# Design review of a minibinder against a Fluviicola GIN domain protein

The binder covers a surface made mostly of beta strands, where exposed aromatic side chains are bordered by charged ones. It belongs to a putative auto-transporter adhesin head GIN domain-containing protein from Fluviicola. All structures and outcomes described here are computed predictions, plausible but untested by experiment.

Target sequence: MRSSLLFLSLFSLLVSCKKAENRKCFKFIGNQTTKEIPLGNFDRLDLREHVEFVIIQDSLDKVVLKGGENLLNFIEVEIIDGTLTIDNKNRCGFLRNAKKVVVAEIHCTRLINIRFIGTEPLSNLGTIQTDFFTFYSRDGAGDVNLNLNAVYVYAEANHGWCNFTLSGTTQSASILVKSNSYCDVSDLVVSDSIYVASETVGDIKINANNLMIKGYITQSGNILYKGTPLGVDVLMNGTGEVKAL

Starting binder, 67 residues: SEEEKLEELKEAADALIKALEDPDITDDEREEAIQLLFILANENPELKKKVINFFQHFHFFFFFSDR

Co-folded model of the target and the binder:
Amino acid sequence: MRSSLLFLSLFSLLVSCKKAENRKCFKFIGNQTTKEIPLGNFDRLDLREHVEFVIIQDSLDKVVLKGGENLLNFIEVEIIDGTLTIDNKNRCGFLRNAKKVVVAEIHCTRLINIRFIGTEPLSNLGTIQTDFFTFYSRDGAGDVNLNLNAVYVYAEANHGWCNFTLSGTTQSASILVKSNSYCDVSDLVVSDSIYVASETVGDIKINANNLMIKGYITQSGNILYKGTPLGVDVLMNGTGEVKAL
Amino acid sequence: SEEEKLEELKEAADALIKALEDPDITDDEREEAIQLLFILANENPELKKKVINFFQHFHFFFFFSDR
């Protein structure tokens, strides 16, 4: 008698029922636990809804998931072509709205890009040492706080009410903010050049000490600066203003 | 050869720059082009000055993208 075939058949039915129940809420979060996932190489992040992210640059590439044991089972962690994607497959509104959110600590040796569409906070510990770095928020709603030491930072917030806060140092920065999005990079010390493209009704805060403020404004959002700029060379195609914080 | 590979990378960087200078570039195309250009600069020190010089003299913005 081939009982292992019968067991495999029953297991397939159980997996099918489990998939059907994924559209219904788990009412049980489980005990708080930690799951460590060693990873291959990556230097780019695709960060999505309903997970809080903390980036830690160190000597190993891994993810440490923290949260209720039944919630961790829904977190998909995958690397495709050097991009790490962290995706919460739990579609249950009750669990997504609970105060107990999964935290993903992302340990990376190198980081050059973050794409963020998340609904929970994104932050890092210490200072991310990088070179040419890109940050994109498209429809993201979570608060973003990143401390960097870079050569060139490109940061964009687009669609909806995205936000980000950058701190640390860079030689140059280019910032594009659209829609109702806004940002605060006034704690990012820029040594060589800054370019600000404001296509938003939201405010953009910068550190312009000893810099020309270059860019344009197309909507009502202001460019607000700290420090003493060398001058302002901003094309005014909207009602927003360039003025001191 | 190393020289041929660098020339191919310079041509790729020029193509990405040309895409960024296109006034009809979409948001997705801009995101991809900048990401690829920054990857080239990170991996090839000889291209860093080229990338910095482009962004310092030409900031991509969309004069007619307002609705």

The binder initially meets the target through its second and third helices. Helix 2 runs from the target's charged Arg115, Arg138, Glu156 and Lys178 toward Phe132, while helix 3 lies along Phe132, Tyr152, Tyr154 and Tyr195. Every substitution is in the binder, and each design is made from, and compared with, the running best.

Design 1. Lys48 to Ala, Phe55 to Met and His59 to Met, all in helix 3, are predicted to improve binding. Ala48 gives up a salt bridge to target Asp131 but still touches Phe132. Met55 stays against target Tyr152 and adds a backbone hydrogen bond to it, while Met59 remains on Tyr195. Flexible methionines may fit these rings better, though no single substitution can be credited. This becomes the running best.

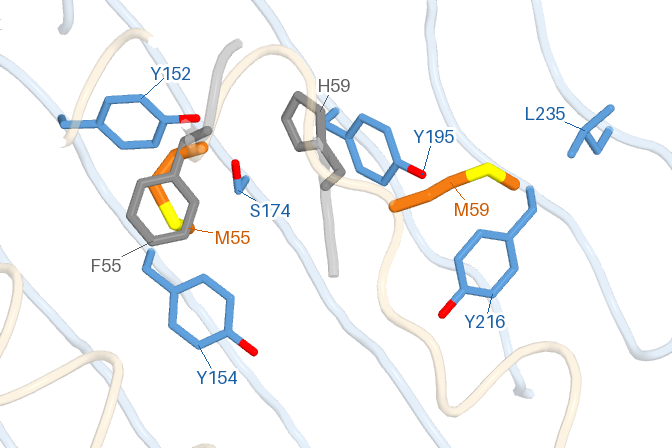
His59 to Met and Phe55 to Met near target Tyr152, Tyr154 and Tyr195, with old side chains gray, new ones orange and target residues blue. Throughout, dashed lines are the polar contacts of just the one model drawn; a bond that most other predictions lack is treated as absent in the text.

Design 2. With Glu31 to Lys, Phe38 to Tyr and Val51 to Tyr, the modelled interaction gets much weaker. No reliable bound arrangement emerges, so explanations are tentative. In helix 2, Glu31 pairs with target Arg115, which could repel a lysine, and Phe38 nestles among target Phe132, Phe133, Thr134, Tyr152 and Tyr154. Tyrosine at 51 could crowd Phe132, which the valine touches.

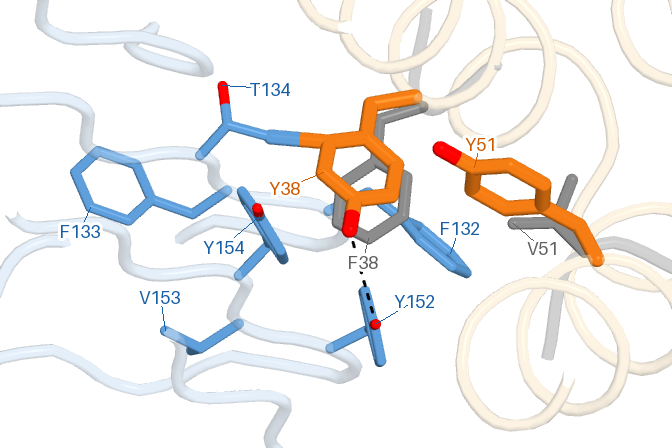
Phe38 to Tyr and Val51 to Tyr, with target Phe132, Thr134, Tyr152 and Tyr154.

Design 3. Phe38 to Tyr, Ala41 to Lys and Phe63 to Tyr are computed to be highly unfavorable. Again the binder cannot be placed with confidence. In the running best, Ala41 sits against target Phe132, perhaps leaving little room for lysine, and Phe63 in helix 3 touches target Tyr216 and Asn237. The shared Tyr38 is a suspect, since burying a hydroxyl without a partner is costly.

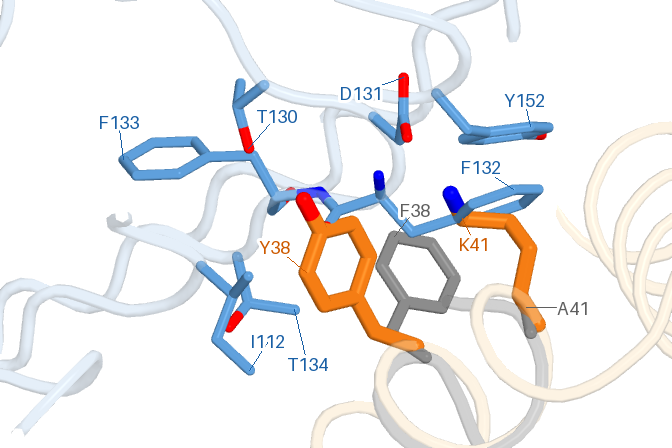
Phe38 to Tyr and Ala41 to Lys, laid onto the earlier design's pose, near target Asp131, Phe132 and Tyr152.

Design 4. Asp28 to Tyr and Phe38 to Ile, both in helix 2, are predicted to diminish binding sharply. Tyr28 only grazes target Arg138, where the aspartate makes a salt bridge. Ile38 keeps target Phe132, Thr134 and Tyr152 but misses Phe133 and Tyr154, suggesting that a branched side chain cannot cover the same area as the ring.

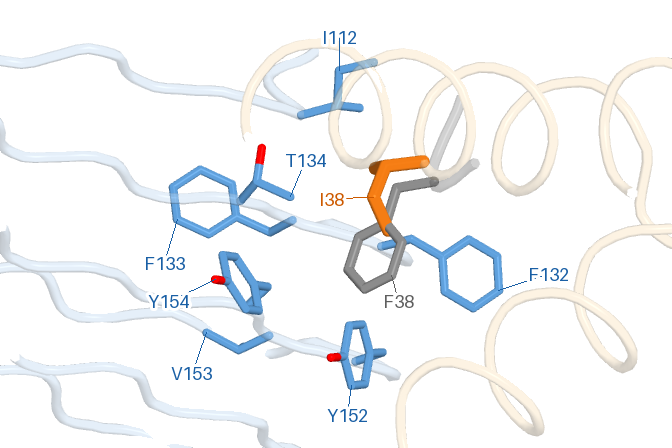
Phe38 to Ile among target Phe132, Phe133, Thr134, Tyr152 and Tyr154.

Design 5. Ile34 to Trp and Gln56 to Asn are predicted to be strongly deleterious. Gln56, in helix 3, hydrogen-bonds to target Ser172 and Ser193, whereas asparagine, one methylene shorter, makes neither bond. Trp34, in helix 2, rests on target Tyr154 as isoleucine does, so its bulk brings no new partner.

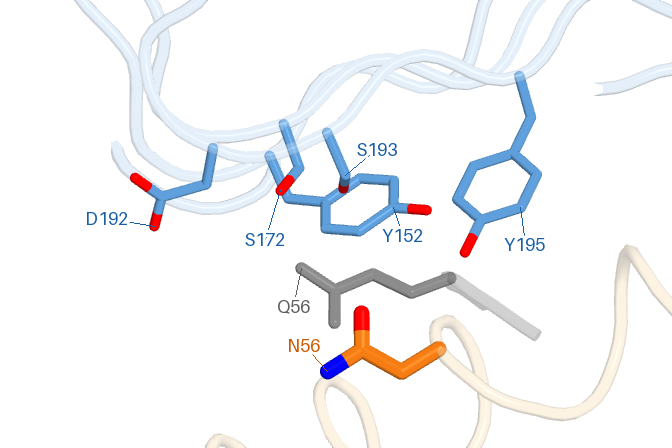
Gln56 to Asn beside target Ser172, Ser193 and Tyr195.

Design 6. The modelled interaction gets weaker with Phe38 to Met, Gln56 to Leu and Met59 to Ile. Of the phenylalanine's target partners, Met38 retains only Thr134 and Tyr152. Leu56 touches both target serines but cannot hydrogen-bond to them. Ile59 extends its contacts to target Ala197 and Tyr216, which apparently does not make up for those losses.

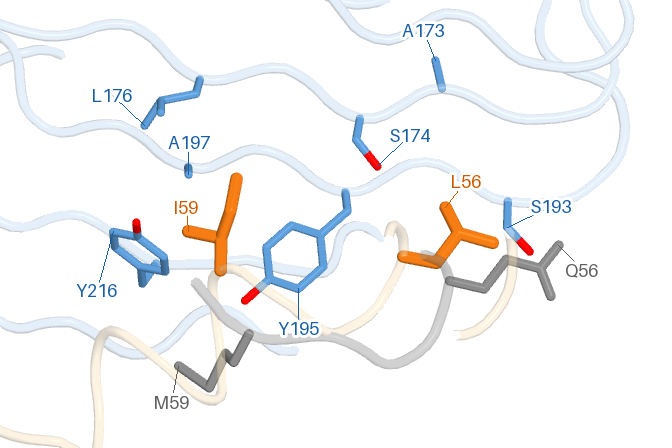
Gln56 to Leu and Met59 to Ile near target Ser193, Tyr195, Ala197 and Tyr216.

Design 7. Arg30 to Ile, Phe62 to Tyr and Phe63 to Met are predicted to impair binding. Ile30, in helix 2, loses arginine's salt bridge to target Glu156 and finds no lasting partner. In helix 3, Tyr62 gains target Leu176 and a hydrogen bond to Lys178, while Met63 keeps Tyr216 and trades Asn237 for Leu235. The lost salt bridge may outweigh these gains, and binder Gln56 also releases target Ser193.

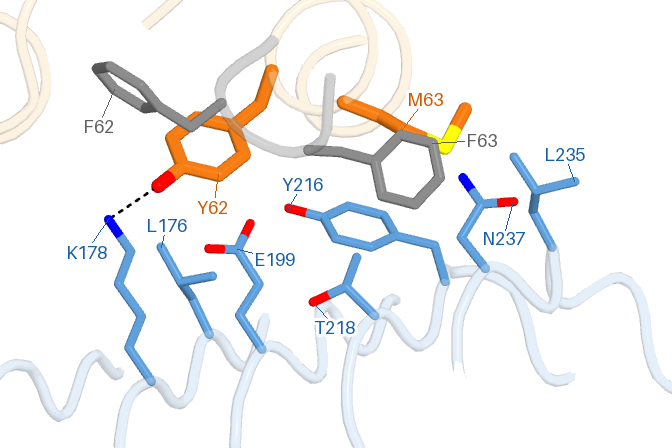
Phe63 to Met and Phe62 to Tyr near target Leu176, Lys178, Tyr216 and Leu235.

Design 8. Asp27 to Leu, Ile39 to Val and Phe60 to Leu are computed to be unfavorable. In helix 2, Asp27 hydrogen-bonds to target Asn158 and pairs with Lys178; leucine can do neither and leans on Arg138 instead. Leu60, in helix 3, loses the phenylalanine's contact with target Tyr154 and Tyr195. Position 39 is marginal with either residue, so the other substitutions are likelier causes.

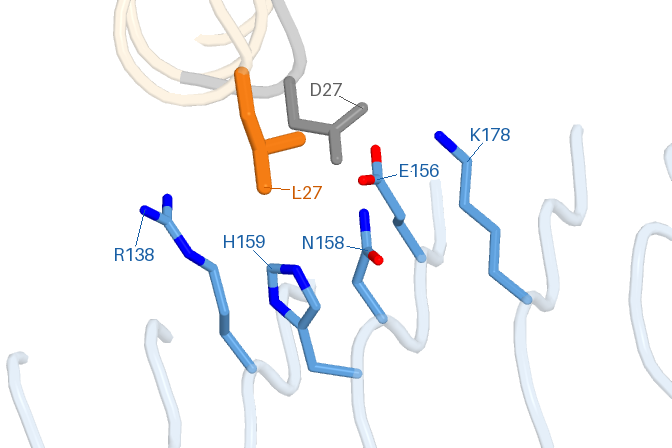
Asp27 to Leu near target Arg138, Glu156, Asn158 and Lys178.

Design 9. Phe38 to Leu, Ile39 to Leu and Arg67 to Met make the modelled interaction far weaker. Leu38, like isoleucine, fails to reach target Phe133 and Tyr154. Position 39 only brushes the target before and after, and terminal residue 67 has no persistent contact either way. That points toward the missing ring, although its effect is not isolated.

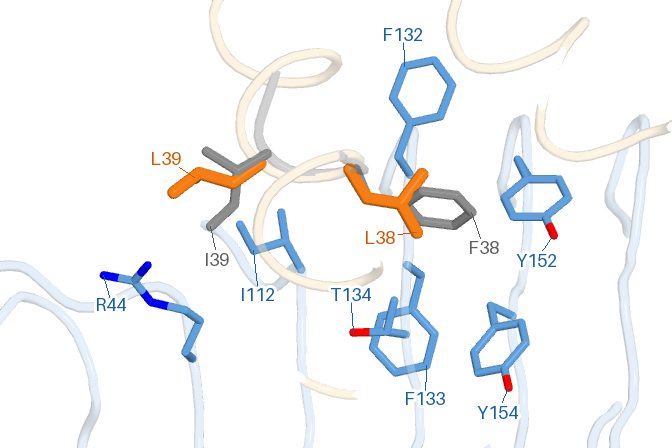
Phe38 to Leu and Ile39 to Leu with target Arg44, Ile112, Phe132, Phe133 and Tyr154.

Design 10. Phe38 to Tyr, Phe58 to Tyr and Arg67 to Glu are predicted to impair binding severely. As in the earlier Tyr38 designs, no dependable complex forms. In the running best, Phe58 merely skims target Tyr195 and Arg67 has no stable partner, which adds to the suspicion that the site around position 38 cannot accommodate a hydroxyl.

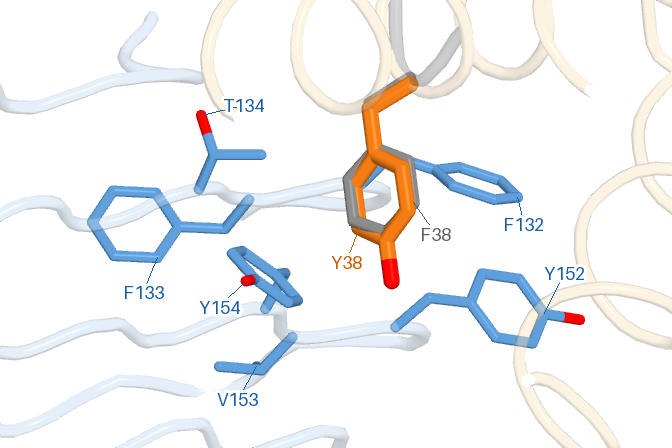
Phe38 to Tyr among target Phe132, Phe133, Thr134, Tyr152 and Tyr154.

Design 11. Glu31 to Gln and Ile52 to Tyr are predicted to boost binding. In helix 3, Ile52 touches only target Phe132, whereas tyrosine also reaches Val151, Tyr152 and Gln171 and hydrogen-bonds to Ser172 and Asp192. Gln31 stays on target Tyr136 but loses a backbone hydrogen bond to it and the Arg115 salt bridge. The tyrosine, whose ring and hydroxyl both find partners, is the likelier source of the gain. Both substitutions enter the running best.

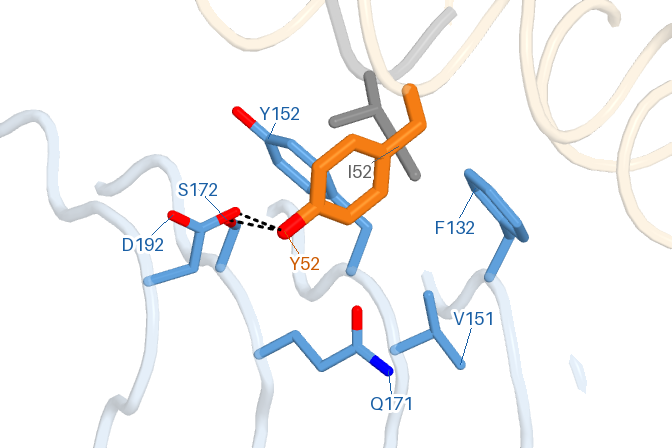
Ile52 to Tyr with target Phe132, Val151, Tyr152, Gln171, Ser172 and Asp192.

Design 12. With Phe63 to Ile and Asp66 to Gln, late in helix 3, the modelled interaction gets stronger. Phe63 now touches only target Tyr216, while isoleucine also meets Tyr195, Lys214 and Gly215. Asp66 has no lasting contact, but glutamine lies against target Tyr216 and makes a backbone hydrogen bond to Asn237. This end of the helix seems better seated, and binder Gln35 gains a hydrogen bond to target Asn113. Both substitutions are carried forward.

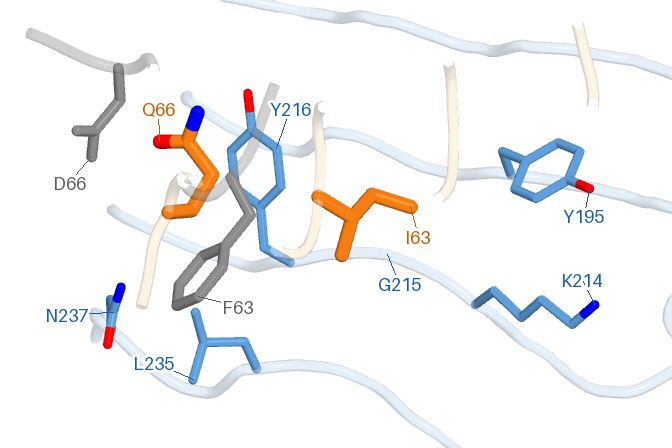
Phe63 to Ile and Asp66 to Gln near target Tyr195, Lys214, Gly215, Tyr216 and Asn237.

Design 13. Glu43 to Ala and Met59 to Tyr are predicted to be deleterious. Ala43, in helix 2, forfeits a salt bridge to target Arg110. Tyr59 keeps methionine's contacts with target Ser174 and Tyr195 and adds hydrogen bonds to Tyr154 and, through the backbone, Tyr195. However, binder Gln56 exchanges its bonds to target Ser172 and Tyr195 for one to Asp192, so the larger ring may unsettle its neighbors.

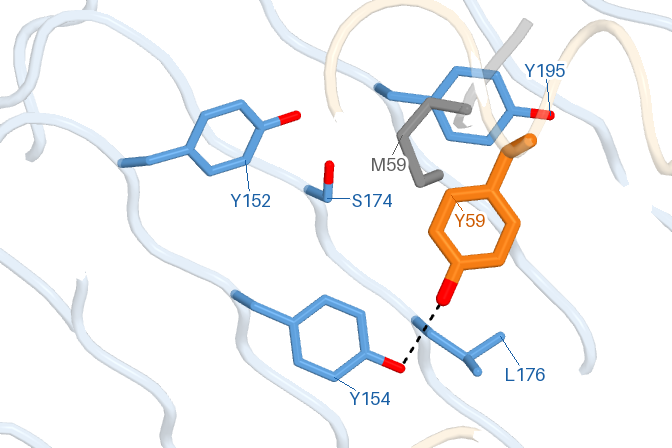
Met59 to Tyr near target Tyr154, Ser174 and Tyr195.

Design 14. Asp27 to Ser and Ile63 to Val are predicted to diminish binding. Ser27 hydrogen-bonds to target Asn158 and Lys178 and avoids aspartate's like-charge approach to Glu156, but sacrifices the Lys178 salt bridge. Val63, only a methylene smaller than isoleucine, loses all sustained contact with the target. Either loss could explain the result.

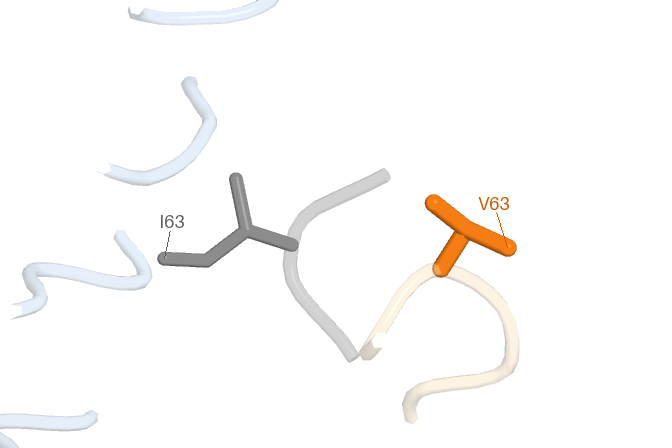
Ile63 to Val, with the old binder laid onto the new pose and no target residue close enough to draw.

Design 15. Asn42 to Met, Ala48 to Tyr and Tyr52 to Leu are computed to be very unfavorable. Met42, in helix 2, gains target Ile112 but loses asparagine's hydrogen bond to the Phe132 backbone. Leu52 keeps target Phe132, Val151 and Tyr152, yet cannot bond to Ser172 or Asp192. Tyr48 adds a hydrogen bond to target Asp131, apparently too little to replace these polar anchors.

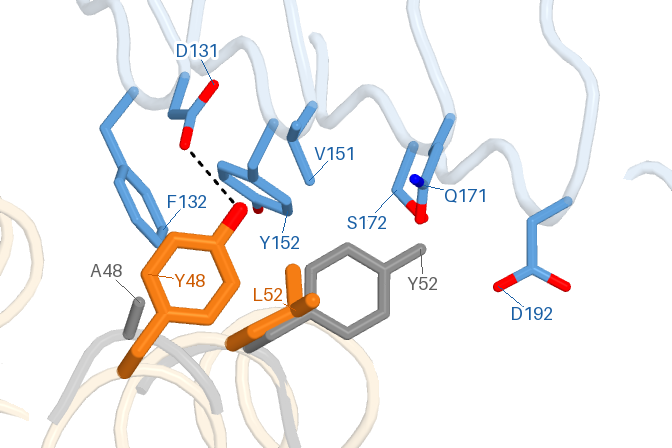
Tyr52 to Leu and Ala48 to Tyr near target Asp131, Phe132, Ser172 and Asp192.

Design 16. Gln31 to Ser and Ile34 to Gln leave the modelled interaction much weaker. These helix 2 positions still touch target Tyr136 and Tyr154, respectively, so their own contacts do not explain the large drop. They may cover the rings less well, and elsewhere binder Asp28 and Gln56 lose hydrogen bonds to target Tyr136 and Tyr195.

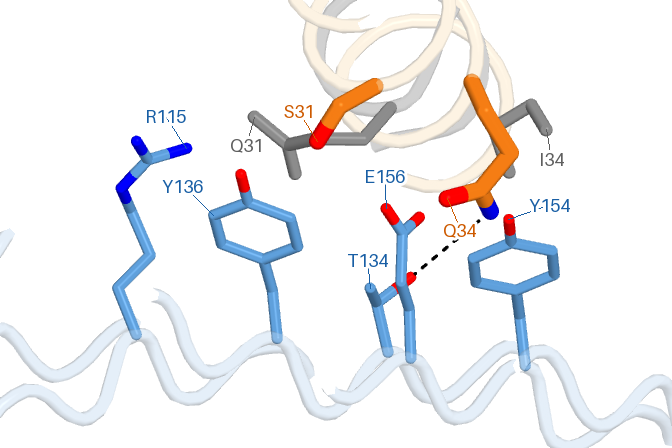
Gln31 to Ser and Ile34 to Gln near target Arg115, Tyr136, Tyr154 and Glu156.

Design 12 is the best overall, with a confidently modelled interface and predicted binding far better than at the start. It carries Gln31, Ala48, Tyr52, Met55, Met59, Ile63 and Gln66.

Final binder: SEEEKLEELKEAADALIKALEDPDITDDERQEAIQLLFILANENPELAKKVYNFMQHFMFFFIFSQR

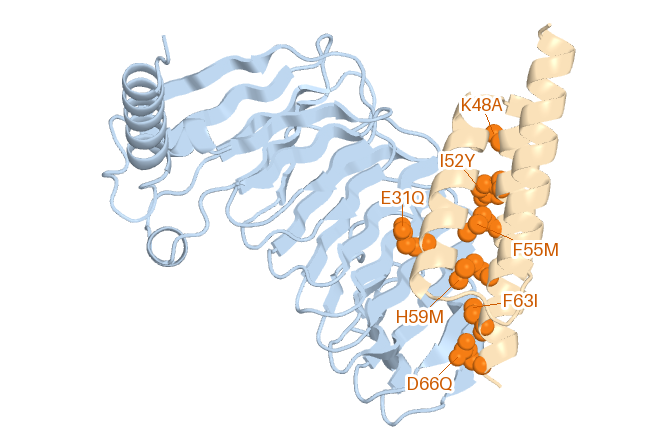
The final complex, with the target pale blue, the binder pale orange and side chains that differ from the start as orange spheres.

The predictions favor a binder that covers the target's aromatic residues closely and satisfies the polar groups around them, though substitutions always came in groups and individual preferences are inferred. The clearest is phenylalanine at binder position 38, spanning target Phe132 to Tyr154; every design with tyrosine, isoleucine, leucine or methionine there fares worse. Around it, the favored binder has Ile34 on target Tyr154 and small Ala41, Ala48 and Val51 against Phe132.

Along binder helix 3, the predictions favor Tyr52 and Gln56 for hydrogen bonds to target Ser172, Asp192 and Ser193, methionines at 55 and 59 against Tyr152 and Tyr195, and Ile63 with Gln66 at Tyr216. In helix 2, they favor keeping Asn42's bond to the target backbone and the salt bridges from binder Asp27, Asp28, Arg30 and Glu43 to target Lys178, Arg138, Glu156 and Arg110, respectively. They argue against shortening binder residues 56 or 63, putting tryptophan or glutamine at 34, and trading these polar anchors for hydrophobic contact alone.